Target, the YjaA family stress response protein of Phytobacter ursingii: MTVLYVQLYQNRMVVRNLTTRQQASGNHVFSNQRIIIANFFEAEGFLAHLIQQVAPRTFMHFIPWVGRLDILTHALEMNEGGLSAVEERAILEMTFGASHGKCQYPKVIDSETLLSDEEVLATLRGWNETAPHEQKPARGTKIIS

Starting design, a 79-residue minibinder: QTDAELEVIEGFAVVRQQEQKSEYRFKVLGGISKAEYEAELQKYRKKMGEIYQSYVANEKLKPASEKIEAMYLRRLALL

Predicted structure:
Amino acid sequence: MTVLYVQLYQNRMVVRNLTTRQQASGNHVFSNQRIIIANFFEAEGFLAHLIQQVAPRTFMHFIPWVGRLDILTHALEMNEGGLSAVEERAILEMTFGASHGKCQYPKVIDSETLLSDEEVLATLRGWNETAPHEQKPARGTKIIS
Amino acid sequence: QTDAELEVIEGFAVVRQQEQKSEYRFKVLGGISKAEYEAELQKYRKKMGEIYQSYVANEKLKPASEKIEAMYLRRLALL
């Protein structure tokens, strides 16, 4: 499993391969004054370009379990007050498409602080270890307005 | 969430479901070729982008919902 950390800035992306420690970055027009992903097609294509640089697809990629990616995409600018649901979903879909189906469960965050490699891995491990059926306990439920 | 946001999210979900069906036909059933599957993928990616681009384009032409307006003001640091 190759682990990628994608950083989104206004009209700029950085992709770091935590497995190989390779990194690619660049500027590309995909944001506007209000929305970090304003042009979905330009953003998706540019992310795919950067992923190819740090995790190149090989002829073995036709095998479904070969070349799988675990990707954390982090909106580091234009995230004041958090991403809206549409923004979060657009980034998720952009990441999925840019991975050419090699990332089954892309994760999106909007926290203010750049993560270290260890923090990225811990975040992805925590997500993968959370039981999908885990529910809030009924015991000790409090009325909080 | 506004109705417009829900429509975008629901539109994405519909297109994802169609993509999953095509993936199943290719990867599991073998009922379509790689070239056919890749053409269907391009069609679905285009459709997803068009849904989102329509939403983004209409932001200026409609009275902003309170949620969209609050998001805009937050990004301009006016909150």
């Amino acid at each position: 499993m190759t682990v990628l950390y994608v950083q989104l800035y206004q009209n700029r992306m950085v992709v770091r391969n935590l497995t190989t420690r390779q990194q690619a970055s660049g500027n590309h027009v995909f944001s506007n004054q209000r929305i970090i992903i304003a042009n979905f097609f330009e953003a998706e294509g540019f992310l795919a370009h950067l992923i190819q640089q740090v995790a190149p697809r090989t002829f073995m990629h036709f095998i479904p379990w070969v070349g799988r990616l675990d990707i954390l995409t982090h909106a580091l600018e234009m995230n004041e007050g958090g991403l809206s649901a549409v923004e979060e979903r657009a980034i998720l879909e952009m990441t999925f498409g840019a991975s050419h189906g090699k990332c089954q469960y892309p994760k999106v965050i909007d926290s203010e602080t750049l993560l270290s490699d260890e923090e990225v891995l811990a975040t992805l491990r925590g997500w993968n270890e959370t039981a999908p059926h885990e529910q809030k306990p009924a015991r000790g439920t409090k009325i909080i307005s | 969430q506004t109705d417009a946001e829900l429509e975008v999210i629901e539109g994405f979900a519909v297109v994802r479901q169609q993509e999953q069906k095509s993936e199943y036909r290719f990867k599991v059933l073998g009922g379509i070729s790689k070239a056919e599957y890749e053409a269907e993928l391009q069609k679905y990616r285009k459709k997803m982008g068009e849904i989102y681009q329509s939403y983004v384009a209409n932001e200026k032409l409609k009275p902003a919902s309170e949620k969209i307006e609050a998001m805009y003001l937050r990004r301009l640091a006016l909150l």

The site combined a helical stretch of the target, including Val86, Arg89, Glu93 and Phe96, with a neighboring segment from Ile35 to Glu44. The binder's first helix lay along the former, while its second reached across both. Nothing was measured, and all structures and effects on binding were computed.

The first variant was E19L/K46R. Binder Glu19 had only grazed target Phe96, and Lys46 target Phe41. The modelled interface improved, making this the current lead. Leu19 packed against Phe96, a plausible hydrophobic benefit, while Arg46 stayed peripheral. The binder also shifted, with its Leu41 reaching target His100 and its Tyr44 hydrogen-bonding to target Glu93, so neither replacement could be credited alone.

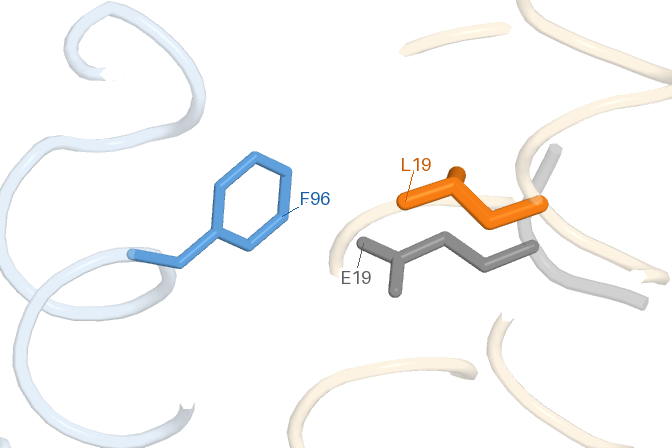
E19L beside target Phe96, with the old side chain gray, the new one orange and target residues blue. Throughout, dashed lines are the polar contacts of just the one model drawn; a bond that most other predictions lack is treated as absent in the text.

L41H/G49H/V56I altered the second helix, where Leu41 had rested on target Phe96 and His100, Gly49 had skirted target Phe40 and Phe41, and Val56 had contacted target Ile35. The variant came out behind in the prediction and could not be placed reliably. Extra bulk at 49 or 56 may have crowded the target.

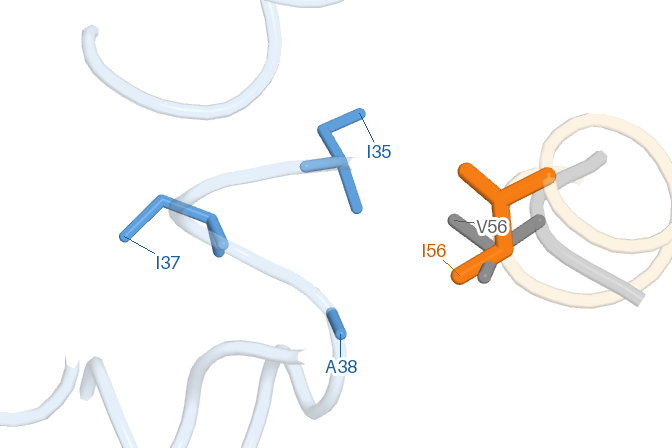
V56I with target Ile35, Ile37 and Ala38.

R16I/L41Q replaced the same leucine along with binder Arg16, which formed a salt bridge to target Glu93 near the like-charged Arg89. The result was a predicted loss. In a shifted pose, Ile16 packed on target Glu93 and Arg139, Gln41 had no stable partner, and binder Ile9 left target Val86 and Arg89. The missing salt bridge probably contributed, since isoleucine cannot pair with a carboxylate.

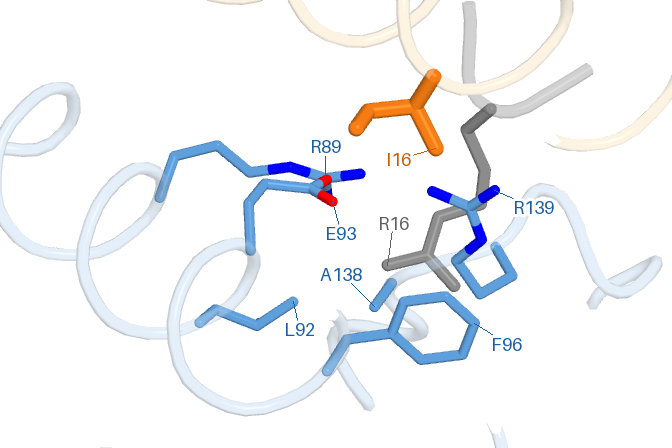
R16I with target Arg89, Glu93, Phe96 and Arg139.

In E5K/K60R, the original Glu5 had lain against target Val86, and Lys60 had brushed target Arg34. The modelled interface deteriorated. Neither new side chain held a contact, and binder Ile9 lost target Arg89, suggesting that packing at this end had loosened.

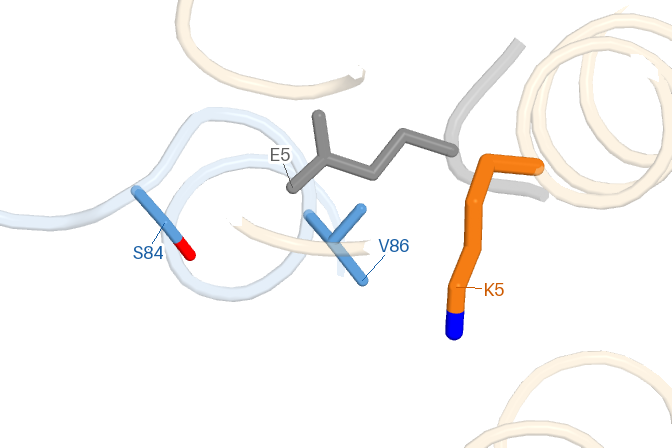
E5K with target Ser84 and Val86.

I9L/Y24R/L41H involved binder Ile9, which touched target Val86 and Arg89, Tyr24, which had no regular partner, and Leu41, on target Phe96 and His100. The combination was computed to be favorable and became the current lead. Leu9 covered target Ala85 as well as Val86 and Arg89, whereas Arg24 and His41 made no lasting contact. Better packing at 9 may have outweighed the contacts lost around Phe96. The result also suggested that His41 alone had not caused the earlier setback.

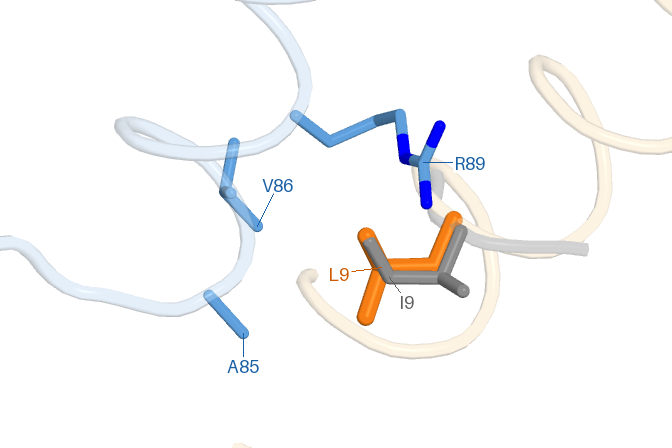
I9L with target Ala85, Val86 and Arg89.

E50S/Y55L replaced binder Glu50, at the fringe of target Phe41, and Tyr55, which leaned on target Val86. A large predicted loss followed, with no dependable pose. The smaller leucine may have covered Val86 less well than the ring, although the serine's share was unknown.

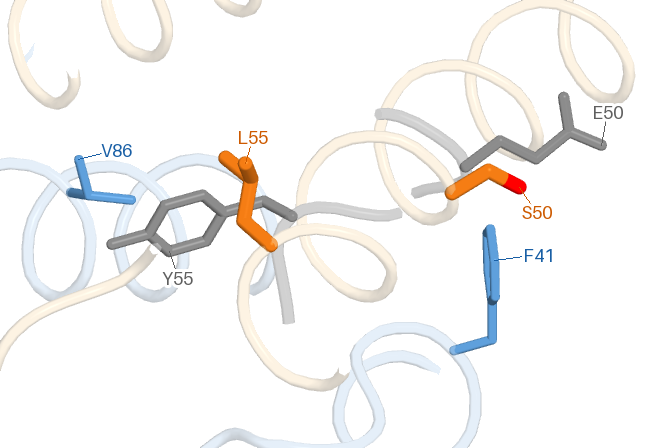
E50S/Y55L with target Phe41 and Val86.

L9I/K27R restored isoleucine where Leu9 had spanned target Ala85, Val86 and Arg89, and changed Lys27, which lacked a steady partner. This was computed to be unfavorable. The binder moved, Ile9 retained only Val86, and Arg27 just reached target Pro64. Leucine, which branches farther from the backbone, again appeared to fit this patch better.

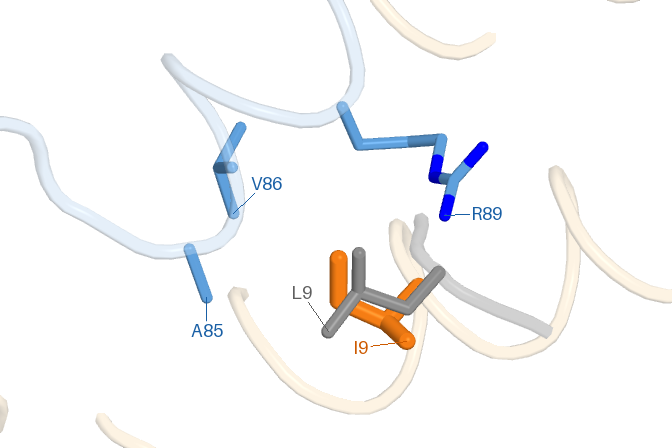
L9I with target Ala85, Val86 and Arg89.

F12H changed only the binder ring that lay against target Arg89. The modelled interface deteriorated sharply. His12 still touched Arg89, but the pose shifted. The contact itself did not explain the size of the effect, though a smaller, more polar ring may pack less well along an arginine side chain.

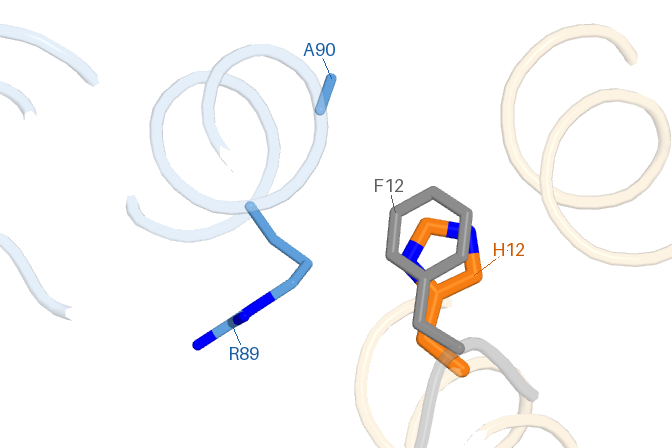
F12H with target Arg89 and Ala90.

L6N/M48E combined a replacement at binder Leu6, which made no consistent contact, with one at Met48, which packed against target Glu93. It came out behind in the prediction. Asn6 remained unengaged, while Glu48 put a negative charge beside Glu93, a likely source of repulsion. The pose shifted, bringing binder Lys67 onto target residues 81 to 83 and taking Arg16 off target Phe96.

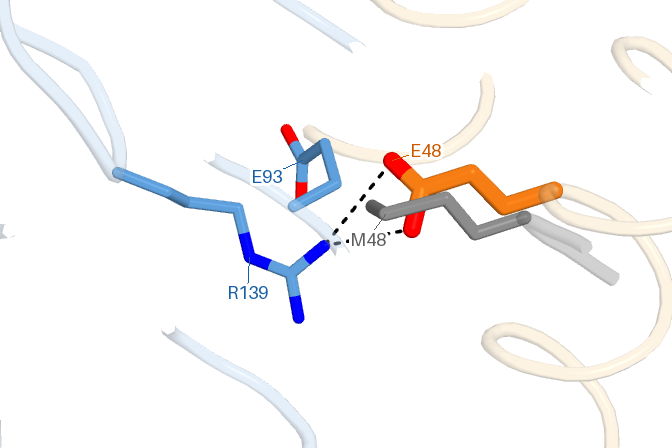
M48E with target Glu93 and Arg139.

L9F/R16F/S65A replaced Leu9 on the target's Ala85 patch, Arg16 on target Glu93 and Phe96, and Ser65, a loop residue with no fixed partner. The variant was computed to be strongly unfavorable, and its placement was uncertain. Either an oversized ring at 9 or the loss of the salt bridge at 16 could have been responsible.

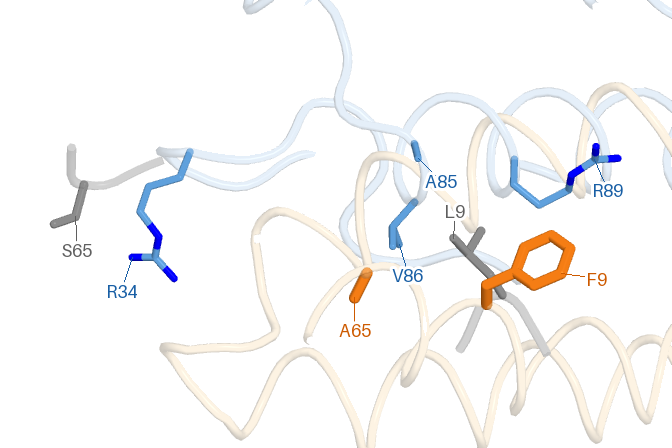
L9F/S65A, laid onto the earlier design's pose, with target Arg34, Ala85, Val86 and Arg89.

L9D changed binder position 9 alone, where leucine covered target Ala85, Val86 and Arg89. The predicted loss was large, and no credible pose emerged. Although Arg89 offered an opposite charge, the position seemed to need hydrophobic packing, which a short carboxylate side chain cannot supply.

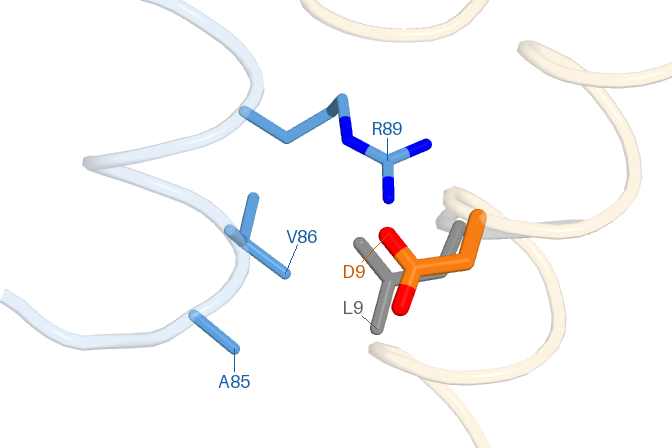
L9D with target Ala85, Val86 and Arg89.

For E5M/V56F/L61S, the outgoing residues were Glu5 on target Val86, Val56 on target Ile35, and Leu61, which had no stable contact. The variant fell far behind in the prediction and lacked a reliable pose. As with V56I, a larger residue at 56 may not have fitted, but neither enlargement was tested alone.

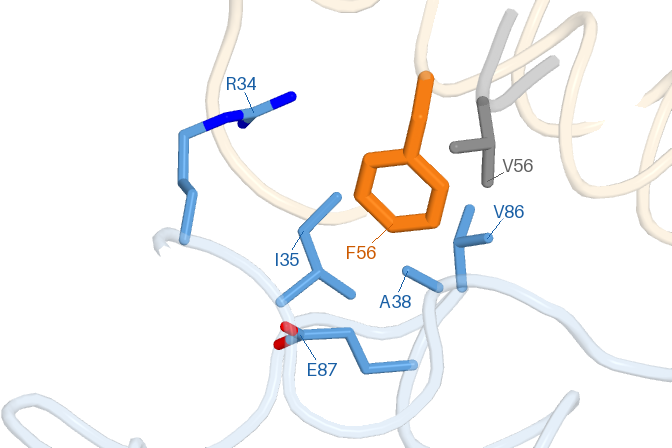
V56F with target Arg34, Ile35, Ala38 and Val86.

Q20E/L78I altered two binder residues, in the first helix and near the C-terminus, that had no persistent contact with the target. It gave a predicted gain and was carried forward. Glu20 lightly touched target Pro137, while Ile78 remained unengaged. So little contact explained little, though attraction to the nearby target Arg139 was plausible.

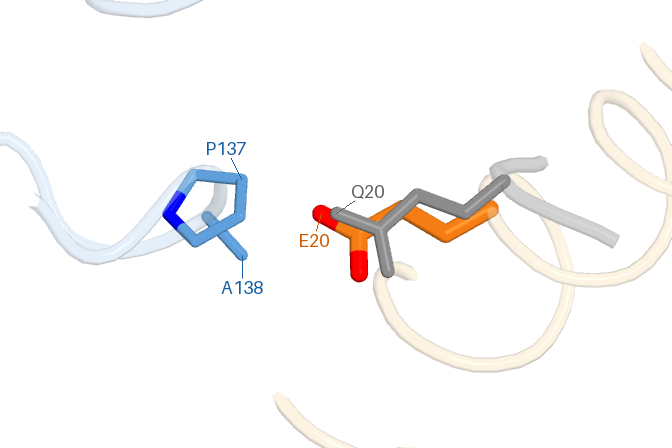
Q20E with target Pro137 and Ala138.

Y55I/A64W replaced binder Tyr55, on target Val86, and Ala64, a loop residue at the edge of target Arg34. The modelled interface deteriorated greatly, leaving no trustworthy pose. Both variants with an aliphatic residue at 55 had now fared poorly, consistent with a need for the ring, although the bulky tryptophan could also have interfered.

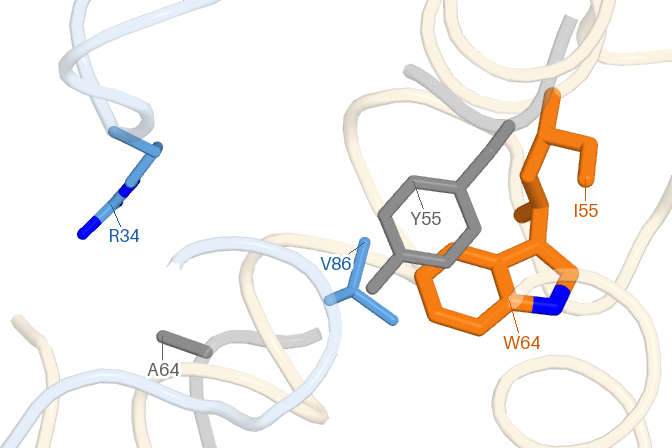
Y55I/A64W with target Arg34 and Val86.

F12N/R45Y exchanged binder Phe12, which lay on target Arg89, and Arg45, which formed a salt bridge with target Glu44. The pair was computed to be highly unfavorable, and the binder could not be positioned with confidence. Removing both a hydrophobic ring and a charge pair probably weakened the hold of both helices.

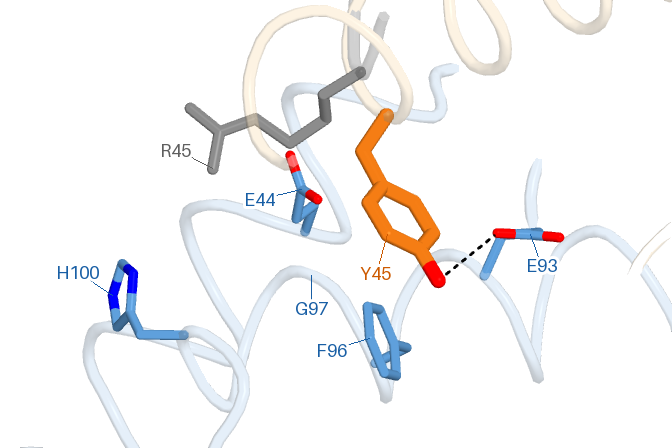
R45Y with target Glu44, Glu93, Phe96 and Gly97.

Y52K replaced a tyrosine that packed among target Ile37, Phe40, Val86 and Ala90 and hydrogen-bonded to the Ile37 backbone. A large predicted loss resulted. The binder adopted a different pose, in which Lys52 had no steady contact. This hydrophobic pocket apparently could not accommodate a charged, flexible chain in place of the ring.

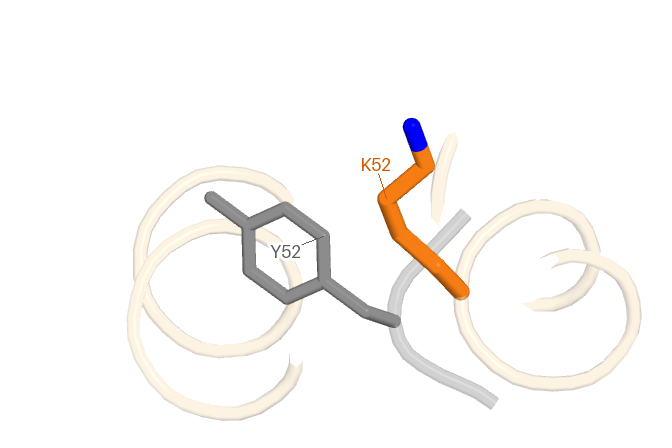
Y52K, with the old binder laid onto the new pose and no target residue close enough to draw.

Q17E changed a first-helix glutamine that had no regular contact with the target. The variant came out ahead in the prediction and became the current lead. Glu17 only grazed target Pro137, so packing hardly accounted for the result. Added negative charge near the target's Arg139 region may have helped.

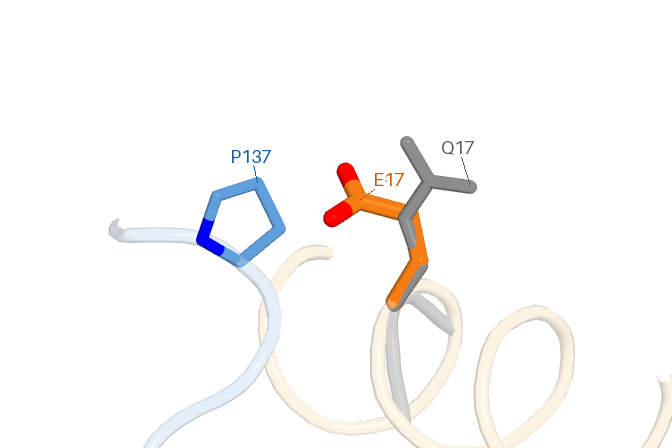
Q17E with target Pro137.

Y52F/E59R removed the hydroxyl from the pocket tyrosine and replaced binder Glu59, which shared a backbone hydrogen bond with target Arg34. The modelled interface deteriorated. Phe52 kept the pocket contacts and added target Ala38 but lost the hydrogen bond to Ile37, while Arg59 disengaged. The ring seemed sufficient to hold the pocket, and the cost could have come from either hydrogen bond or from a positive charge near Arg34.

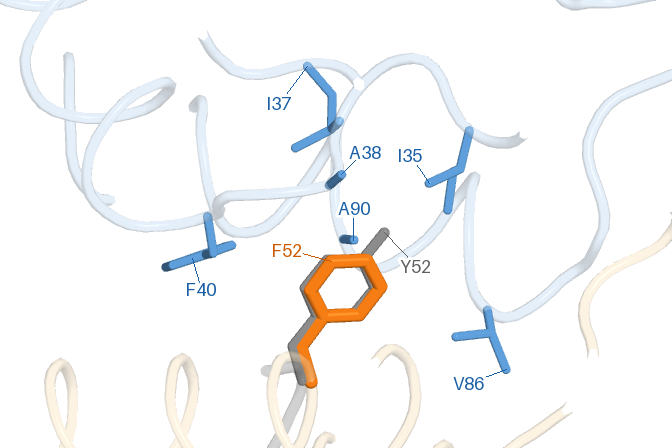
Y52F with target Ile37, Ala38, Phe40, Val86 and Ala90.

L9M/R45K replaced Leu9, then on target Ala85 and Val86, and Arg45, which formed salt bridges with target Glu44 and Glu93 and a hydrogen bond to the Glu93 backbone. The outcome was a predicted loss. Met9 kept both contacts and added target Arg89, but Lys45 gave up both salt bridges for packing and a backbone hydrogen bond at target Gly97. Binder Glu20 also stopped packing on target Arg139. The lysine was the likelier cause, since it lacks the broad guanidinium group that can engage two acids at once.

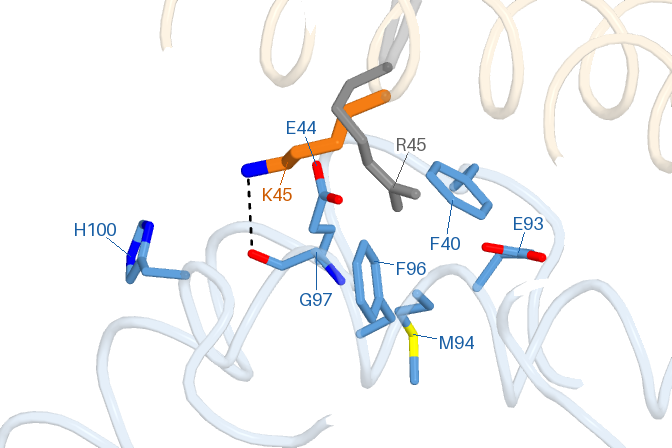
R45K with target Glu44, Glu93 and Gly97.

The best design was the Q17E variant, which carried I9L/Q17E/E19L/Q20E/Y24R/L41H/K46R/L78I overall. It came out far ahead of the starting design in the prediction, with a confidently modelled interface in which binder Glu20 and Glu23 both formed salt bridges to target Arg139.

Final design: QTDAELEVLEGFAVVREQLEKSERRFKVLGGISKAEYEAEHQKYRRKMGEIYQSYVANEKLKPASEKIEAMYLRRLAIL

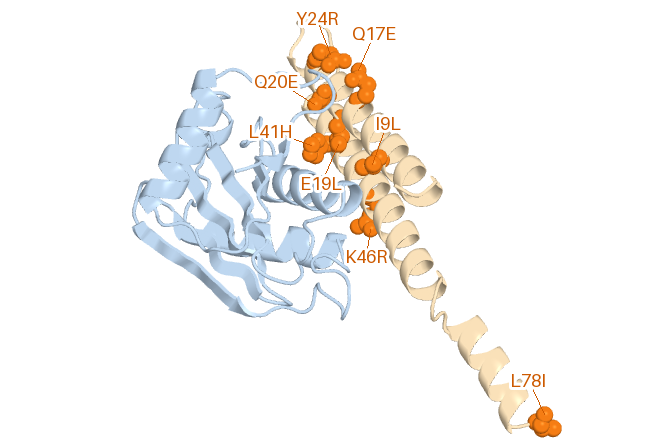
The final complex, with the target pale blue, the binder pale orange and side chains that differ from the start shown as orange spheres.

Overall, the predictions favored a hydrophobic center bordered by matched charges. At the center, binder Tyr52 filled the pocket formed by target Ile37, Phe40, Val86 and Ala90, Leu9 and Tyr55 covered target Val86, and Phe12 lay on target Arg89. The compact Val56 sat against target Ile35, and Gln53, which was never varied, hydrogen-bonded to the neighboring target backbone. Around these, the predictions favored arginine at binder positions 16 and 45, facing the target's Glu93 and Glu44, and glutamate at 17 and 20, toward its Pro137 and Arg139.

The clearest changes to avoid, each computed alone, were aspartate at 9, histidine at 12 and lysine at 52. Evidence from combined replacements also weighed against an acid at 48, aliphatic residues at 55, extra bulk at 56, positive charge at 5 or 59, and giving up either arginine at 16 or 45.